# Reading an antibody interface on Csx3, one replacement at a time

The target is Csx3, a CRISPR-associated protein from Sulfurimonadaceae.

Target sequence: MIIFTSTKSILNSILITFEIEGGITDPEEVFSTPLPDVPQNMGVILSGRGPIWLYARLVHHFHPARWVAIHDPRIGYIVVQSHVKERHEGEILEGVI

Starting antibody Fv, VH and VL: VH: QVQLVQSGAEVKKPGSSVKVSCKASGGSIRDFIVSWVRQAPGQGLEWMGWINPKYGTTNYAQKFQGRVIITADESSNTAYMELNSLKSEDTAVYYCAKVREDYDEYWINDYVFSLDIWGQGTMVTVSS VL: DIVLTQTPLSLPVSLGDQASISCRSSQSLLLGSGSNPLHWYLQKPGQSPKLLIYKTSDRYSGVPDRFSGSGSGTDFTLKISRVEAEDLGVYFCSQGGYDLPFTFGAGTKLELK

The two are predicted to dock like this:
């Protein structure tokens, strides 16, 4: 089962953290799991451990947000998509965790 | 192989700051994350934070957030840890350590981080 | 933060004894990849810690095969098949996964009777 939690974060964004219970998932489980609503007029930061295709699905789902970033603990928050001038794809945002 | 050599012991007064250096040799500091870990006398190990020198990005343990500043200088191949507003409880040996990263090609963020190379330690004594 | 509980805190031995040290995590460390980011360090008197075992059971370079690690999830064990004088010191388990901070057990002092 995939559990999502959402908290307010930097630069008018929502940090969406996911956790895969048992550490194992498959496409059937993922596509039957409701995803969080896309926040209105805010950035989204995705954080969690999961398979590559889960991340692709999440980024695709949240594409209408003002911008989408992925948390990599080695690097920071990496902007992967943006609809606004002040955020650029490839930009690294520093966040306090 | 990579080696980490730290600056010498320091004696500080409460309320002051200390800045410990960690110089890498046998490799570029740009190529690995540097962690800082401390050990109070007769106590265990406590992770303070790290820096990824390639990006200049840091992560700090909540306990030290606001008092610790970790930096790196690629030109001198050196990482630094500065601890401010020192108290007697900050008396400890401070270590820098290289982060070894293991990851999975199919799972994003399934990182395993270990500390494979340690500096010799820097004793910081805080007393009035 | 993930709490690691080591037992025992002190382990008196004679040279040649088998030694076993336990580390219990407050939450499962099992990753989707099947790995557990649980490590063992040895700190000899007057020295910095040294990486001994990483990823539960992988011996670091130069570590003798009398050291073995095992476990998964919440329960982990370090075993020394025949203790030698150079093995004396404090053993720490540590976890180093995606969720910072890294945390350490309190240590187990391996010492002569």

The structures and the effect of every change below come from a computational prediction, and none has been tested by experiment.

## Step 1: VH E101R with VL Y98G

Numbering runs sequentially along each chain. In the starting design, the first reference, VH E101 (CDR-H3) forms a salt bridge with target R74. VL Y98 (CDR-L3) hydrogen-bonds to target S47, H71 and the backbone of G48, and packs against G48, R49 and P73.

Predicted binding after E101R and Y98G is much weaker, so the reference stands. Neither new residue is placed with confidence. A likely reason is that R101 sets positive charge against R74 while G98 has no side chain to replace the tyrosine's contacts; the pair cannot be separated.

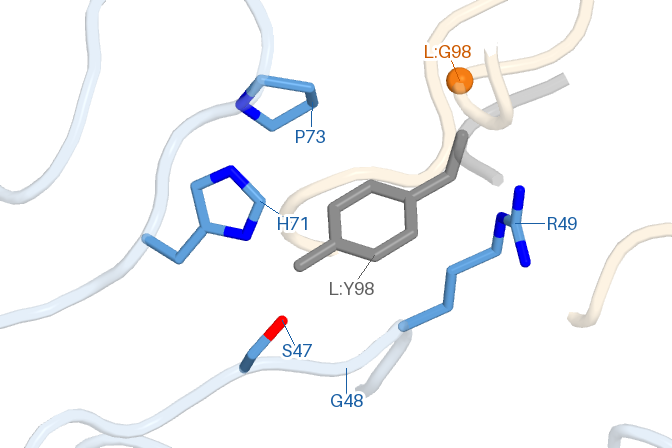
VL Y98G near target residues S47, G48, R49, H71 and P73, with the old side chain in gray, the new one in orange and the target in blue. These views use one predicted model apiece and draw its polar contacts as dashes; only those that persist from model to model count as bonds in the text.

## Step 2: VH I108F with VH Y111Q

Both residues sit in CDR-H3. I108 pairs backbone to backbone with target G50 and packs on I52 and Y55. Y111 hydrogen-bonds to D72 and R74 and lies against D72, P73 and R74.

Benchmarked against the reference, the I108F and Y111Q variant is predicted to rank lower for binding, and it is dropped. F108 keeps the backbone pairing and Y55 but shifts from I52 to I70 and D72, while Q111 makes only slight contact with R74. Losing the aromatic ring at 111 probably contributes.

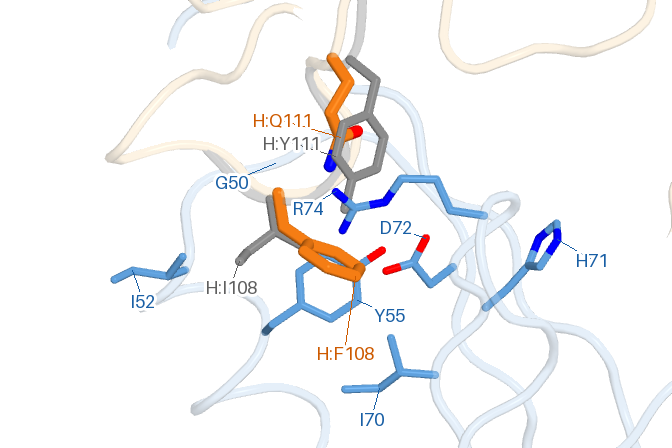
VH I108F and Y111Q near target residues G50, I52, Y55, I70, H71, D72 and R74.

## Step 3: VH N109T

N109, also in CDR-H3, hydrogen-bonds to the backbone of target G48 and H71 and to Y55, and packs on R49.

If the binder takes on N109T, its engagement with the target will likely be badly impaired, and the reference is unchanged. The model cannot settle where T109 goes. Threonine lacks asparagine's amide group, which probably matters where one side chain serves several polar partners.

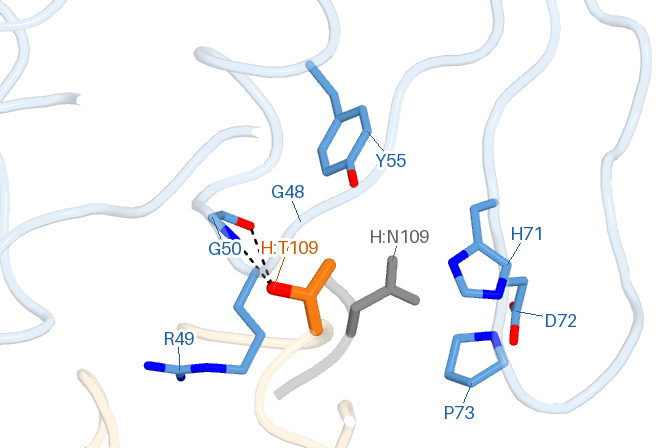
VH N109T near target residues G48, R49, G50, Y55, H71, D72 and P73.

## Step 4: VH N52S with VH T57V

These are CDR-H2 positions. The N52 side chain hydrogen-bonds to the backbone of target R74 and packs on that residue; the T57 side chain does the same with I75.

The predicted affinity of the N52S and T57V variant, set against the reference, comes out behind, so neither replacement is kept. Neither new side chain has a dependable position. Valine cannot supply threonine's side-chain hydrogen bond, a likely part of the loss, though the share due to N52S is unknown.

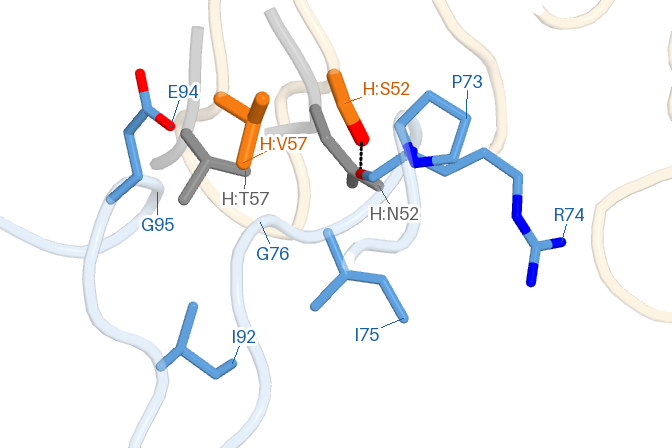
VH N52S and T57V near target residues P73, R74, I75, G76, I92, E94 and G95.

## Step 5: VH T57R with VH N109V

T57 again starts with its hydrogen bond to the I75 backbone, and N109 with its polar contacts to G48, H71 and Y55 and its packing on R49.

If I had to sum up the prediction for T57R and N109V in a word, it'd be worse, and by a large margin. The reference holds. Both new residues are poorly resolved in the model. Valine has no polar group to replace the asparagine amide, which likely hurts; the effect of R57 cannot be isolated.

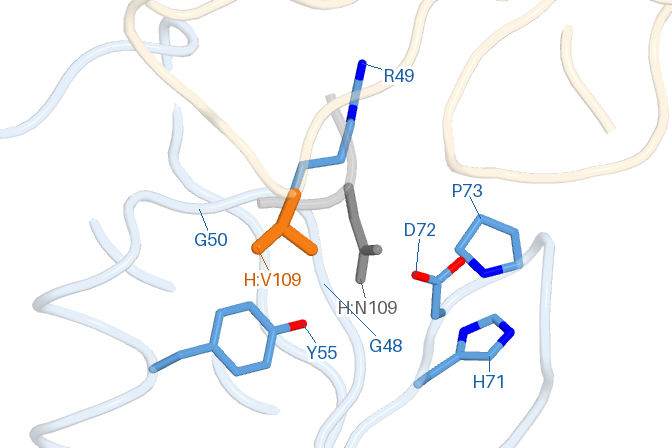
VH N109V near target residues G48, R49, G50, Y55, H71, D72 and P73.

## Step 6: VH W107F with VL L31S

W107 (CDR-H3) packs on target I20, R49, G50 and P51. VL L31 (CDR-L1) packs on R49.

Predicted binding after W107F and L31S is stronger, and both replacements are carried forward into a new reference. F107 keeps all four of the tryptophan's contacts, while S31 only grazes R49. Nearby, VH D110 gains a salt bridge with R49 as VL D99 loses its own, and the VH T58 backbone now hydrogen-bonds to E94. A smaller aromatic ring seems to suffice at 107, but the two changes are not separated.

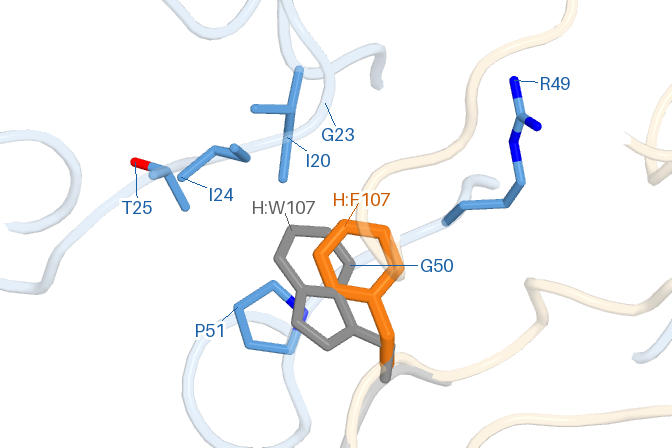
VH W107F near target residues I20, G23, I24, T25, R49, G50 and P51.

## Step 7: VH W50I

W50, in CDR-H2, makes only light contact with target P73 and R74.

Benchmarked against the reference, the W50I variant is predicted to rank lower for binding, and W50 stays. I50 itself gains packing on V96 and I97, but other VH contacts disappear: W47 with I97, T57 with E94, and the E101 salt bridge with R74. The bulk of tryptophan may help hold its neighbors in place, more than its own contacts suggest.

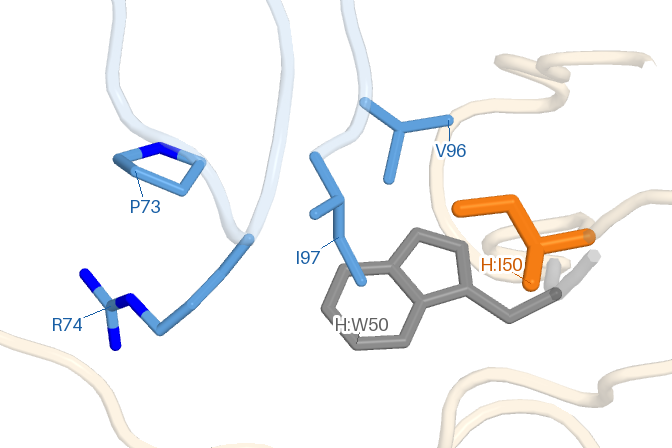
VH W50I near target residues P73, R74, V96 and I97.

## Step 8: VH T57F with VH I108N

In the current reference T57 packs on target E94 as well as I75, and keeps its hydrogen bond to the I75 backbone. I108 packs on I52 and Y55 and pairs with the G50 backbone.

If the binder takes on T57F and I108N, its engagement with the target will likely be severely impaired; the reference remains. No reliable placement emerges for either residue. Asparagine is a polar substitute for a greasy side chain facing I52, a probable cost, while phenylalanine loses threonine's hydroxyl.

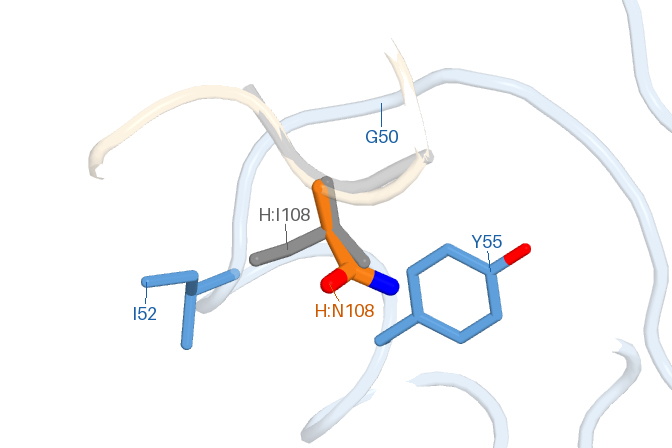
VH I108N near target residues G50, I52 and Y55.

## Step 9: VH F107D with VH N109G

F107 packs on target I20, R49, G50 and P51, and N109 holds its polar contacts with G48, H71 and Y55.

The predicted affinity of the F107D and N109G variant, set against the reference, comes out behind, and both are discarded. D107 has only marginal contact with G50, P51 and I52. G109 pairs with the G50 backbone but has no side chain to do the asparagine's work, and the D110 salt bridge with R49 is gone. Swapping an aromatic ring for a charge beside I20 and P51 is probably unfavorable.

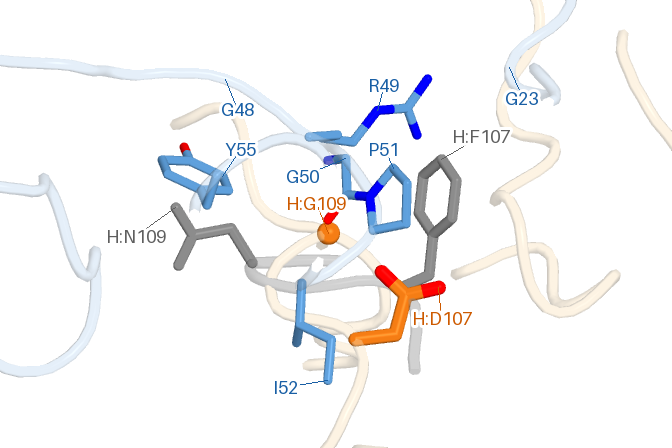
VH F107D and N109G near target residues G23, G48, R49, G50, P51, I52 and Y55.

## Step 10: VH G56E with VL D99S

G56 (CDR-H2) sits at the edge of the interface, just reaching target E94. VL D99 (CDR-L3) has a similarly light contact with R49.

If I had to sum up the prediction for G56E and D99S in a word, it'd be neutral, and the reference is retained. E56 still only brushes E94, and S99 has no lasting contact. With so little touching the target before or after, a small effect is unsurprising.

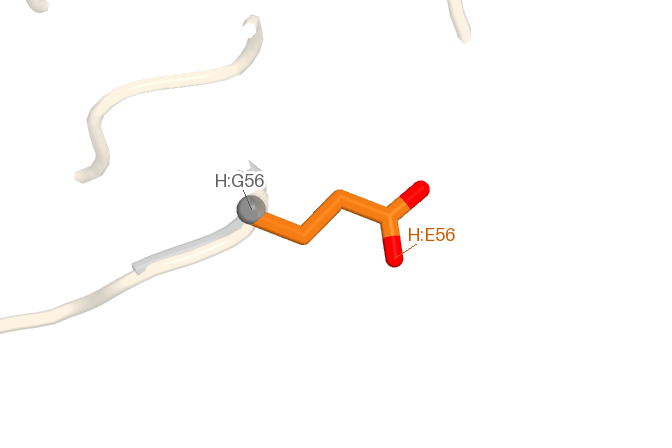
VH G56E, with no target residue close enough to be drawn.

## Step 11: VH Y111R with VL Y98E

Y111 hydrogen-bonds to target D72 and R74 and packs on P73 and R74. VL Y98 bonds to S47, H71 and the G48 backbone, and packs on G48, R49 and P73.

Predicted binding after Y111R and Y98E is much weaker, so the tyrosines stay. The model gives no trustworthy position for either newcomer. Both aromatic rings are lost at once, and R111 brings positive charge toward R74; either could plausibly explain the drop.

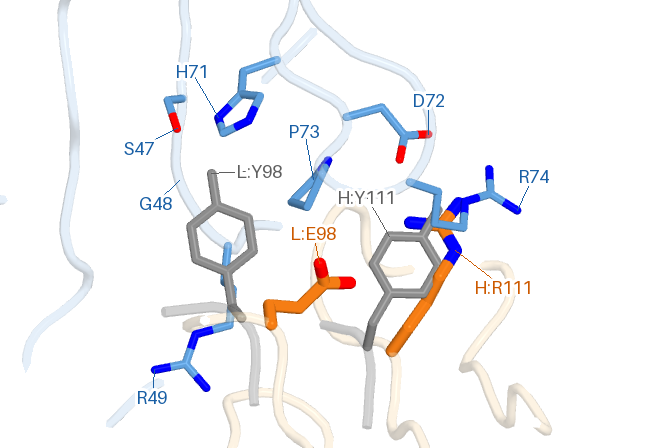
VH Y111R and VL Y98E near target residues S47, G48, R49, H71, D72, P73 and R74.

## Step 12: VH Y106L with VL G32L

VH Y106 (CDR-H3) lightly touches target G50, P51 and I52, and VL G32 (CDR-L1) lightly touches G23 and I24.

Benchmarked against the reference, the Y106L and G32L variant is predicted to rank about equally for binding, and it is not adopted. L32 gains packing on I20, G23, R49 and G50, and L106 pairs with the I52 backbone. Meanwhile VH W47 and N59 lose I97, and F107 loses R49. The new greasy contacts are probably offset by these losses.

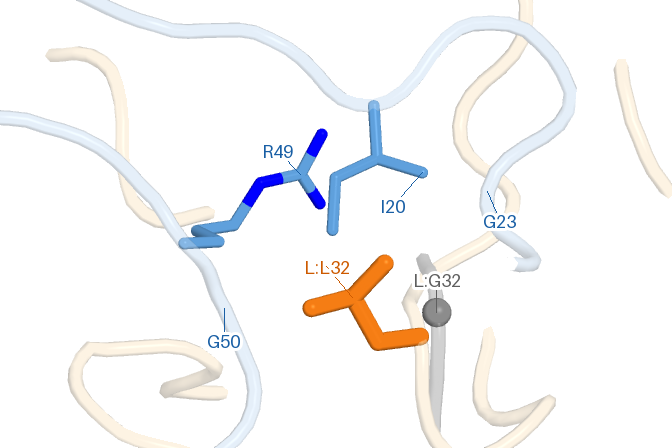
VL G32L near target residues I20, G23, R49 and G50.

## Step 13: VH G56Q with VH Y111W

G56 barely reaches target E94, while Y111 combines packing on P73 and R74 with hydrogen bonds to D72 and R74.

If the binder takes on G56Q and Y111W, its engagement with the target will likely be impaired, and the reference is kept. W111 preserves the packing but not the hydrogen bonds, and Q56 adds nothing substantial. Tryptophan lacks tyrosine's hydroxyl, which likely accounts for some of the loss.

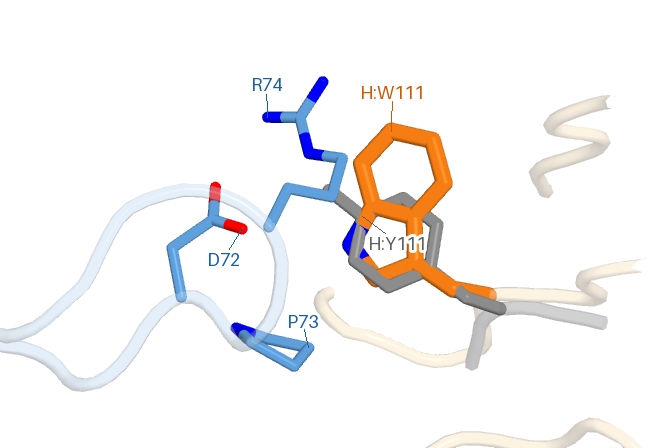
VH Y111W near target residues D72, P73 and R74.

## Step 14: VH T57K with VH F107T

T57 hydrogen-bonds to the I75 backbone and packs on target I75 and E94. F107 packs on I20, R49, G50 and P51.

The predicted affinity of the T57K and F107T variant, set against the reference, comes out behind; neither change is retained. K57 gains a salt bridge with E94 and packs on R74, I75 and G76, but T107 reaches only G50. The small threonine probably gives up too much aromatic surface for the new charge pair to repay.

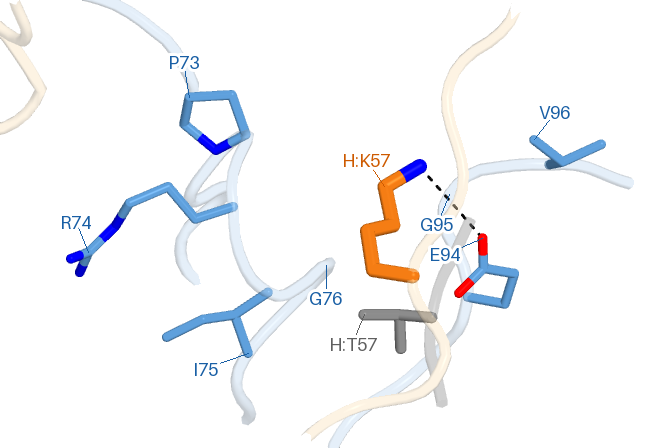
VH T57K near target residues P73, R74, I75, G76, E94, G95 and V96.

## Step 15: VH T58R with VH N59L

These CDR-H2 neighbors face the target's E94 to I97 loop. The T58 backbone hydrogen-bonds to E94, and N59 packs on I97.

If I had to sum up the prediction for T58R and N59L in a word, it'd be better, and both join the reference. R58 keeps the backbone bond and adds a salt bridge with E94; L59 packs on V96 as well as I97. Opposite charge and added greasy surface both plausibly help, though their shares are unknown. Y111 loses its hydrogen bond to D72.

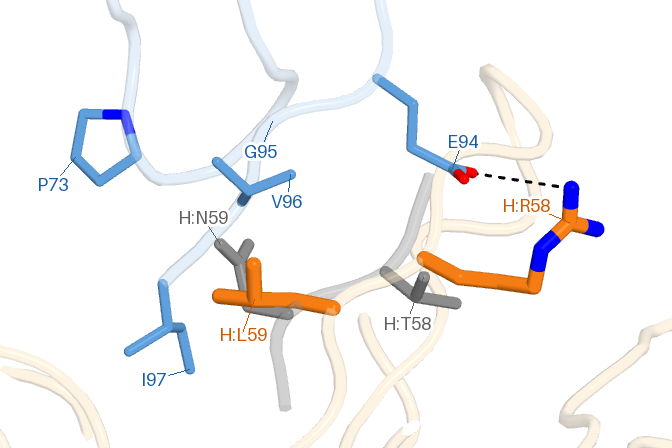
VH T58R and N59L near target residues P73, E94, G95, V96 and I97.

## Step 16: VL G32S with VL Y98D

G32 has slight contact with target G23 and I24. Y98 retains its hydrogen bonds to S47, H71 and the G48 backbone, with packing on G48, R49 and P73.

Predicted binding after G32S and Y98D is weaker, and the reference stands. D98 forms a salt bridge with R49 but loses the tyrosine's hydrogen bonds; S32 still touches only lightly. VH N109 also loses R49 and the G48 backbone, and VH D110 its salt bridge. One new charge pair probably cannot replace the tyrosine's broader contacts.

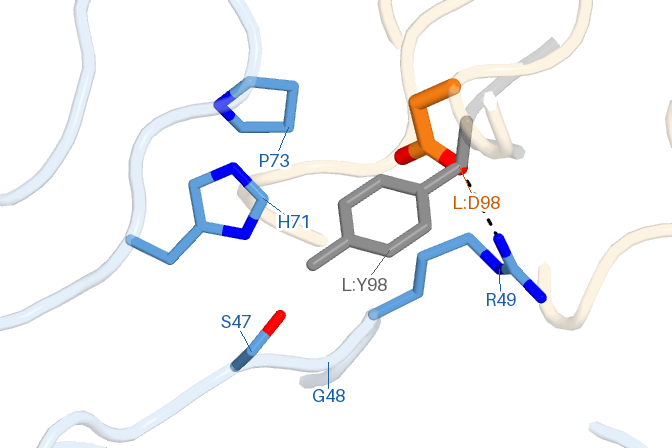
VL Y98D near target residues S47, G48, R49, H71 and P73.

## Step 17: VH D110G

D110, in CDR-H3, packs on target R49 and forms a salt bridge with it.

Benchmarked against the reference, the D110G variant is predicted to rank higher for binding, and G110 is carried forward. It hardly meets R49. Elsewhere, N109 gains a hydrogen bond to the G50 backbone and VL Y98 one to the H71 backbone, while I108 loses its G50 pairing and Y55. These mixed changes do not clearly explain why losing a salt bridge helps.

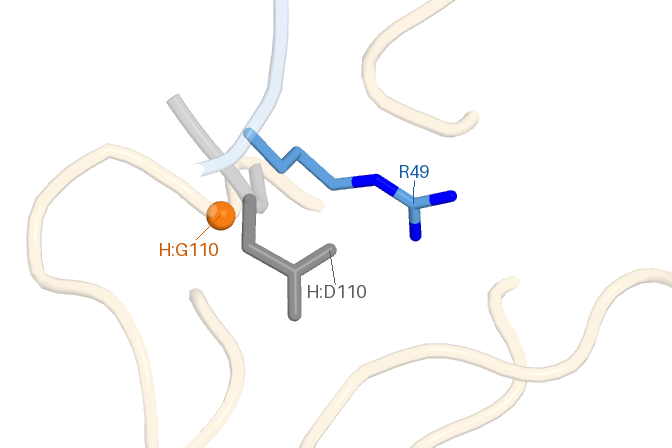
VH D110G near target residue R49.

## The overall best and what this target wants

The best design carries VH W107F, T58R, N59L and D110G with VL L31S, and is predicted to bind far better than the start.

Best design, VH and VL: VH: QVQLVQSGAEVKKPGSSVKVSCKASGGSIRDFIVSWVRQAPGQGLEWMGWINPKYGTRLYAQKFQGRVIITADESSNTAYMELNSLKSEDTAVYYCAKVREDYDEYFINGYVFSLDIWGQGTMVTVSS VL: DIVLTQTPLSLPVSLGDQASISCRSSQSLLSGSGSNPLHWYLQKPGQSPKLLIYKTSDRYSGVPDRFSGSGSGTDFTLKISRVEAEDLGVYFCSQGGYDLPFTFGAGTKLELK

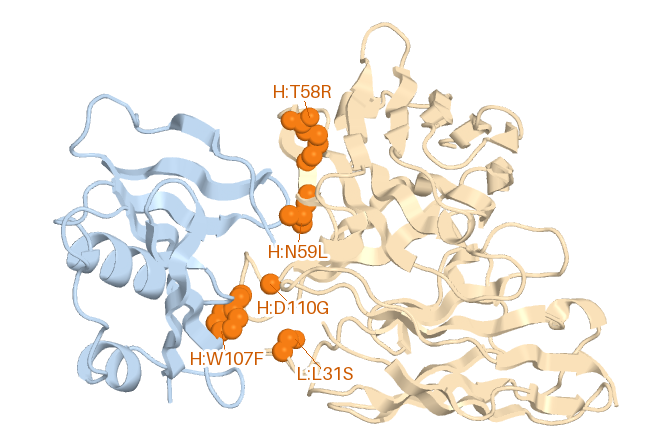
The whole complex, with the target in pale blue, the binder in pale orange and the side chains that differ from the start as orange spheres.

The predictions favor a binder that meets the R49 to P51 loop with an aromatic side chain at VH 107: phenylalanine works, while variants with aspartate or threonine there fall behind. Next to it, VH N109 looks hard to replace. Threonine alone is costly, and variants with valine or glycine also lose ground.

Around D72 to R74, tyrosine at VH 111 and VL 98 is the safest choice, since every variant replacing either one ranks lower, even when a new salt bridge forms. Those changes always came in pairs, so the evidence is suggestive. An acid at VH 101 suits R74, and positive charge there is best avoided.

On the I75 side, a small hydroxyl-bearing threonine at VH 57 is favored over valine, phenylalanine, arginine or lysine, again judged only from paired changes. Toward E94 to I97, arginine at VH 58 and leucine at VH 59 do well together, and tryptophan at VH 50 is worth keeping although it touches little. Edge positions such as VH 56 offer little to gain.

Finally, a salt bridge is no guarantee of improvement: the predictions favor glycine over aspartate at VH 110, despite the lost pairing with R49.